A helical surface that mixes greasy methionines and aromatic rings with charged side chains poses a double problem: a binder must cover the nonpolar patches while leaving the charges access to partners or water. Here that surface belonged to a Bacillaceae protein containing an RNA polymerase sigma-70 region 4 domain, and the binder was a nanobody. All structures and binding effects described were computed, not measured.

Target: MVQGTMSAFEYFVKQLDYQVQTLEMILSMKEEGKSVEEISEFVGVSPTEVNKARPKHLEVAKEDLNRYQRRLKRGL

Starting nanobody, numbered sequentially along its chain: EVQLVESGGGVVQPGGSLRLSCAASGSISSSSRMAWYRQAPGKQRELVALIISSGKSYSADSVKGRFTISRVNAKDTVYLQMNSLRPEDTALYYCYMFQKEGGIHLQYWGQGTLVTVSS

Backbone model:
Amino acid sequence: MVQGTMSAFEYFVKQLDYQVQTLEMILSMKEEGKSVEEISEFVGVSPTEVNKARPKHLEVAKEDLNRYQRRLKRGL
Amino acid sequence: EVQLVESGGGVVQPGGSLRLSCAASGSISSSSRMAWYRQAPGKQRELVALIISSGKSYSADSVKGRFTISRVNAKDTVYLQMNSLRPEDTALYYCYMFQKEGGIHLQYWGQGTLVTVSS
């Protein structure tokens, strides 16, 4: 279910935010040496998604999120 | 829908302690995961701690041994106990919740509570 009656652009930005948070959680725990199984449990994602996560994915997602969040706040 | 309200921020000296609270209300599922993030001026938002519905918890290495996330009275209120505070802990602290419902991820952010560690 979509979060209420938000606009498509607001929903898109919130989905990017979810992606950034998920990648950050995964990568932080990987750096600390947590197992794929443990990360999967904490974050609530598949082991495949844990294995595929790379720092570049987080970097790109953060850049996109920042760009679009500024646009959302300006109403454009 | 879920609403998150943080409280407990303030100004404290290095070495001091604070306890942040996040009260969640609304349709909270048994699959809910709650976290604290922080964002310092000019820096990216970062994960601080995470707690899942079983009560199992995680803290980032940067705060490990100093910050503890906990939950009392089921999953409606989450705390972040911050001990041995340092100037670099100064940030806006956000409560974050995500849960899965019918194969769809729902996520919520609080408005943030400011923590300033300064002598």

The nanobody's CDR2 initially lay against target M25, M29, E32, E41 and F42, while CDR3 and nearby framework residues met target K14, D17, Y18 and Q21. Every mutation was made in the nanobody, and each round was compared with the working design, the best up to that point.

Round 1, Y58R/L106V/Y108F, was predicted to impair binding severely. In CDR2, Y58 had rested against target M29, E32, K34 and F42 and hydrogen-bonded to E32, whereas the CDR3 positions had no lasting contacts. The variant could not be placed reliably, and losing the ring was the likeliest cause.

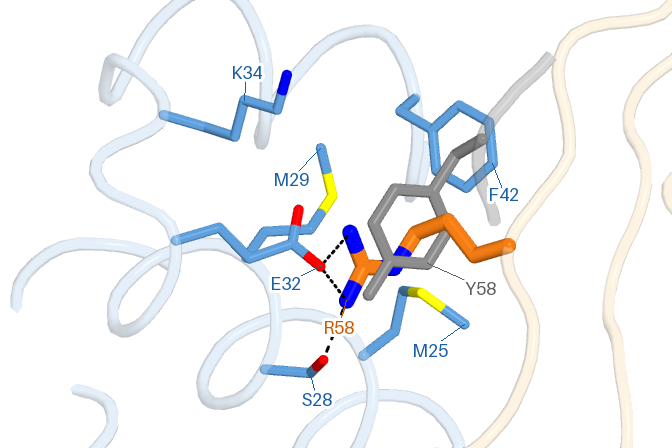
Y58R beside target M29, E32, K34 and F42, with the old side chain gray, the new one orange and target residues blue. In every panel, a dashed line is a polar contact in that particular model; the text goes by what most predictions agree on, which may be fewer bonds.

With R33K/L106R in round 2, the modelled interaction got weaker. R33, in CDR1, had hydrogen-bonded to the backbone of target E41 and F42. Lysine kept the charge but merely leaned on target F42 and V43, and nanobody Y58 switched its hydrogen bond from target E32 to S28. R106 found no stable partner.

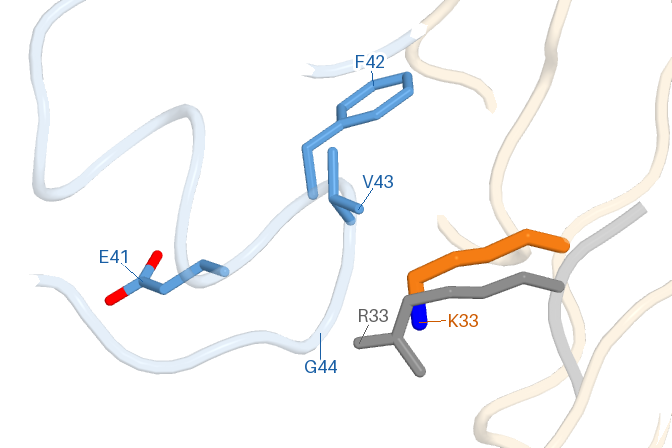
R33K near target E41, F42 and V43.

Round 3 introduced S57P/Y58S, and predicted binding fell sharply, with no dependable placement. S57 had only grazed target F42. Serine at 58 retained a hydroxyl but lacked the ring that had spanned target M29 and F42, while proline may also have strained CDR2.

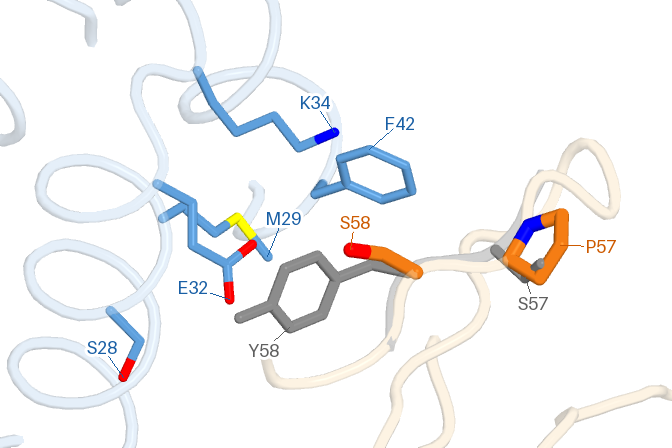
S57P/Y58S near target M29, E32 and F42, with the variant overlaid on the earlier pose.

R33M/I52H/H105K made the modelled interaction much weaker in round 4. The replaced residues had bonded to the target backbone at E41 and F42 (R33), packed against those same residues (I52) and hydrogen-bonded to target Y18 (H105). Without a trustworthy pose, their effects could not be separated.

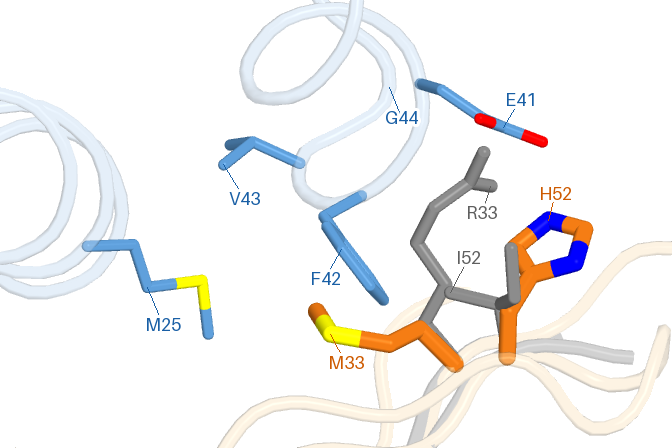
R33M/I52H near target E41, F42 and V43, with the variant superimposed on the earlier pose.

In round 5, R33Y/I52M was also predicted to impair binding greatly, leaving the complex undefined. The pair exchanged arginine's hydrogen-bonding tip for a rigid ring and branched isoleucine for a longer chain, which may have fitted poorly around target E41 and F42.

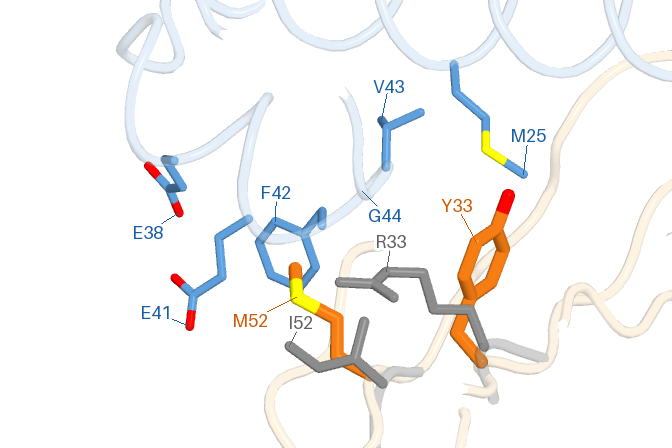
R33Y/I52M near target E41, F42 and V43, shown in the earlier pose.

A35L/I104T/L106K, in round 6, brought a large predicted loss and no credible binding geometry. A35, in CDR1, had just brushed target M25, and neither CDR3 residue had held a contact. Leucine may have crowded the interface, but the old contacts offered little explanation.

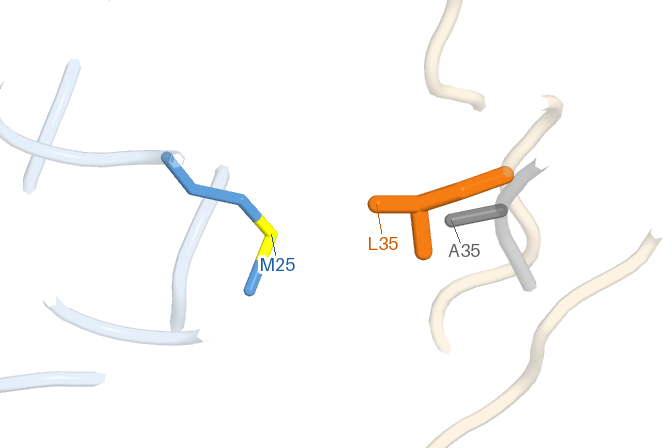
A35L next to target M25.

The modelled interaction weakened drastically with R33N/L50E in round 7, and no pose was convincing. L50, in CDR2, had packed against target M25 and F42, where burying a carboxylate would probably be costly. Asparagine also had less reach toward the target backbone than arginine.

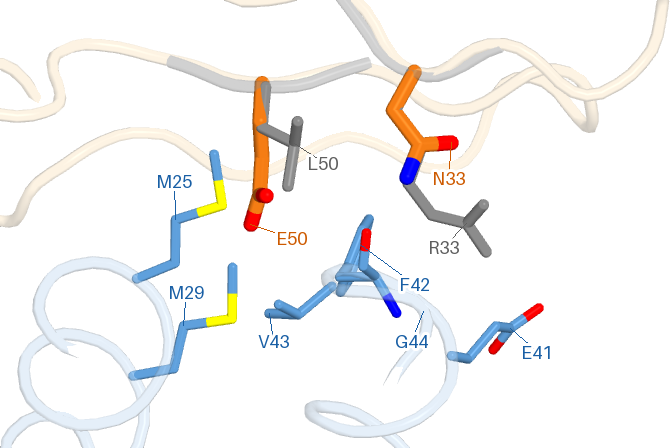
R33N/L50E near target M25, E41 and F42, with the variant overlaid on the earlier pose.

Round 8 tested I104V/Q107R in CDR3, which was predicted to impair binding. Q107 had hydrogen-bonded to the backbone of target K14 and Y18. Arginine lay along target D17, Y18 and Q21 without forming a salt bridge, and V104 reached target Y11. Meanwhile, framework R45 lost its salt bridge to target D17 and Y37 its hydrogen bond to target Q21, suggesting that the bulkier residue disturbed its neighbours.

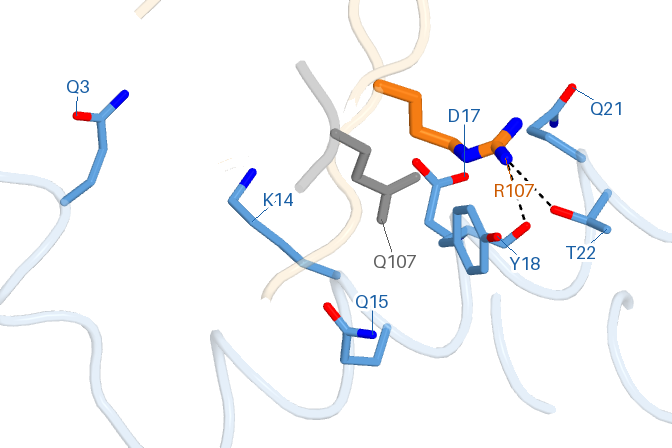
Q107R among target K14, D17, Y18 and Q21.

K56L/S57P weakened the modelled interaction in round 9. Leucine preserved this CDR2 position's packing on target F42 but could not replace lysine's salt bridge to target E41, and the bridge from nanobody R45 to target D17 also disappeared. P57 still grazed target F42. Because a pose survived with this proline, Y58S became the stronger suspect in round 3.

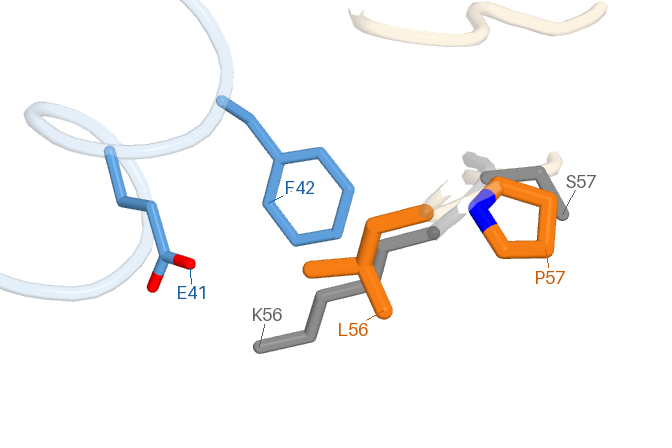
K56L/S57P beside target E41 and F42.

In round 10, S57T/F98Y was predicted to improve binding and became the working design. T57 remained peripheral, while CDR3 residue 98 kept its contact with target Y18 but left M25 and V43. Elsewhere, nanobody D61 gained a salt bridge to target K34, I104 met target Y11, and R33 moved its backbone bonding to target V43. The benefit may have come from this resettling, though neither mutation was isolated.

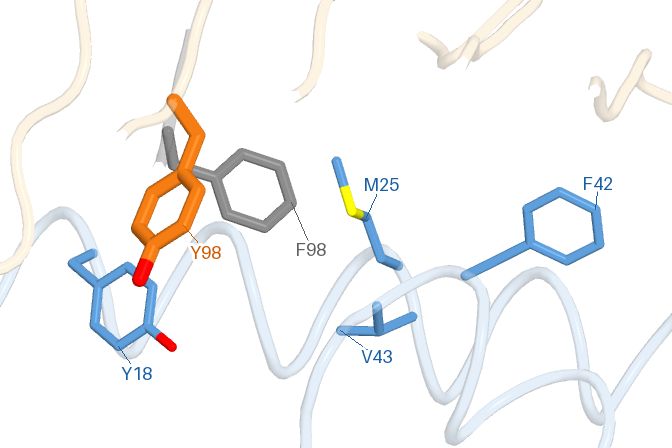
F98Y near target Y18, M25, F42 and V43.

R33V/I52T made the modelled interaction far weaker in round 11, with no reliable placement. Valine could not supply arginine's hydrogen bond to target V43, and threonine put a hydroxyl where isoleucine had packed on target E41 and F42.

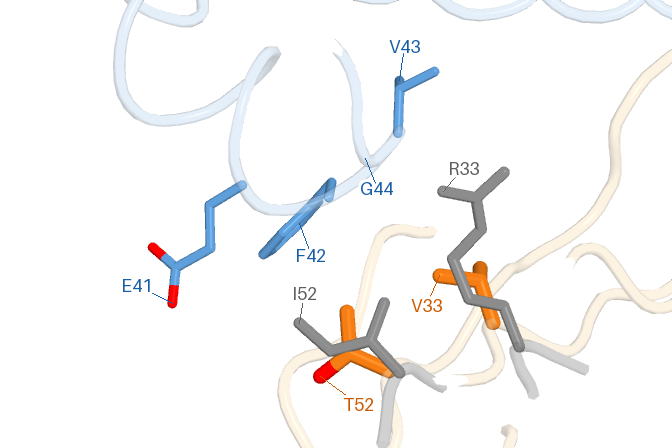
I52T/R33V near target E41, F42 and V43.

Round 12 combined R33L/Q107A, and the modelled interaction got stronger, so both were kept. L33 gave up the bond to target V43 and packed on target M25, as did nanobody Y37, L47 and L50. Residue 107 lost the hydrogen bond it had been making to target D17, but alanine sat against D17 and Y18 and formed a backbone-to-backbone bond with target K14. A nonpolar cluster and a closer main-chain approach plausibly outweighed the lost polar contacts, showing that R33 was replaceable.

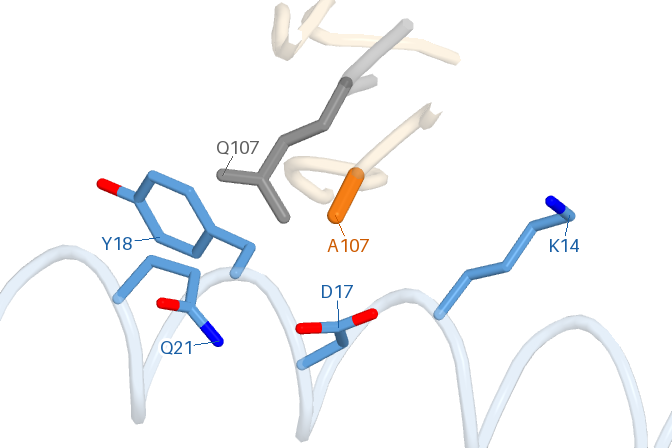
Q107A beside target K14, D17, Y18 and Q21.

S32N/Y98A/L106V was predicted to improve binding in round 13 and was carried forward. N32, in CDR1, made no steady contact, and A98 still touched target Y18 without a ring. L106 had by then settled against target Y11, K14 and Q15, and valine retained Y11 and K14. Nanobody E101 gained a hydrogen bond to target Y11, perhaps because smaller side chains let CDR3 seat differently.

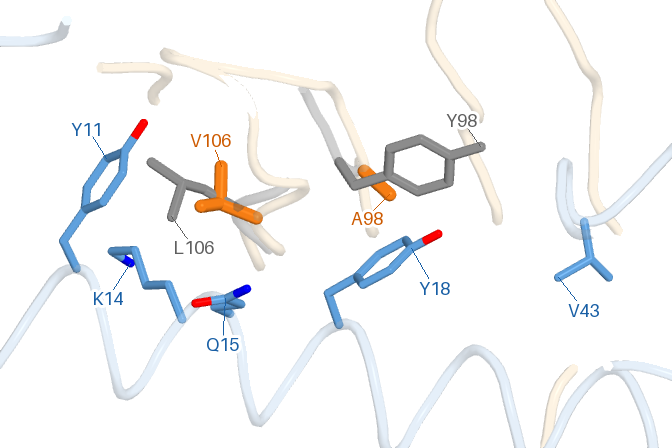
Y98A/L106V near target Y11, K14, Q15 and Y18.

With V106L/A107N in round 14, the modelled interaction weakened. Leucine contacted target Y11 and K14 as valine had. Asparagine added a hydrogen bond to target D17, and nanobody H105 regained one to target Y18, but the bond between nanobody E101 and target Y11 vanished. Extra hydrogen bonds did not ensure a gain, possibly because the added bulk displaced the loop.

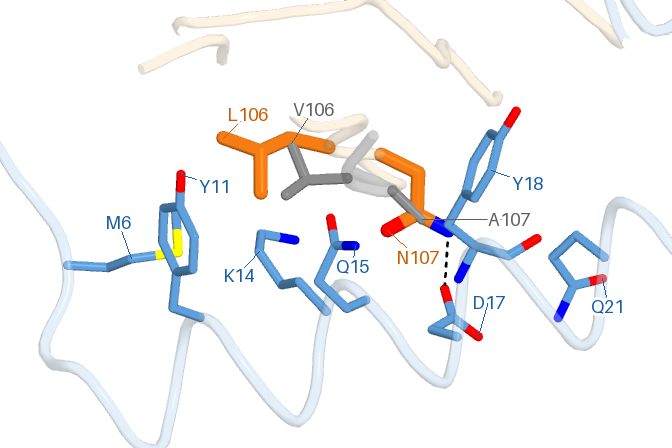
V106L/A107N near target Y11, K14, D17 and Y18.

Round 15, I52G/Y108F, left predicted binding essentially unchanged and was not adopted. Glycine surrendered the packing on target E41 and hardly reached F42, while F108 added target M6 to its contact with K14. Gains may have offset losses, but I52 was evidently dispensable in this setting. The tolerance of Y108F, and earlier of L106V, pointed back toward Y58R in round 1.

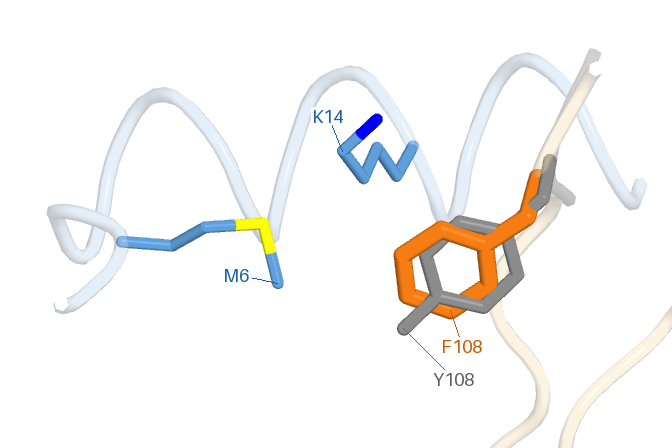
Y108F beside target M6 and K14.

Y58V/I104N/V106W was predicted to impair binding heavily in round 16. V58 kept only target M29, losing E32, K34 and F42, and nanobody D61 also let go of target E32. N104 left target Q15 and scarcely reached Y11, while W106 retained Y11 but lost K14. Both ends of the interface had thinned, so no single mutation could be blamed.

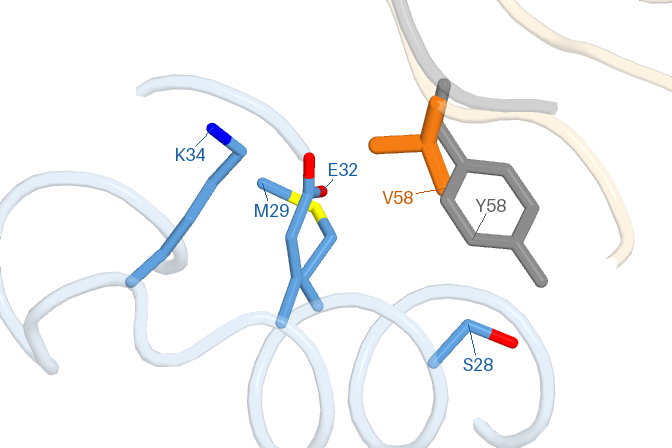
Y58V near target M29, E32 and K34, with the old binder overlaid on the new pose.

The best design overall came from round 13 and carried S32N/R33L/S57T/F98A/L106V/Q107A relative to the start. Its predicted binding was much stronger, and its interface was modelled with confidence.

Final nanobody: EVQLVESGGGVVQPGGSLRLSCAASGSISSSNLMAWYRQAPGKQRELVALIISSGKTYSADSVKGRFTISRVNAKDTVYLQMNSLRPEDTALYYCYMAQKEGGIHVAYWGQGTLVTVSS

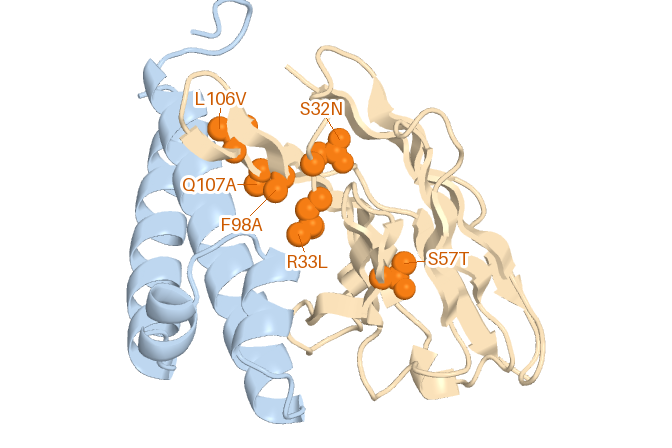
The final complex, with the target pale blue, the nanobody pale orange and side chains that differ from the start as orange spheres.

For this target, the predictions favor nonpolar cover over its M25, supplied by nanobody L33, Y37, L47, L50 and Y96. They favor tyrosine at nanobody position 58, bridging target M29 and F42 while bonding to E32, since every variant that replaced it fared far worse. Polar anchors complete the fit: nanobody K56 to target E41, Y37 to target Q21, W109 to target D17 and E101 to target Y11. Along the target helix from Y11 to Y18, compact side chains are preferred at nanobody positions 98, 106 and 107, with A107 bonding through its backbone. The changes to avoid are a charge at nanobody position 50, loss of the charge at 56, and added bulk at 35 or 107, although each of these inferences rests on mutations made in combination.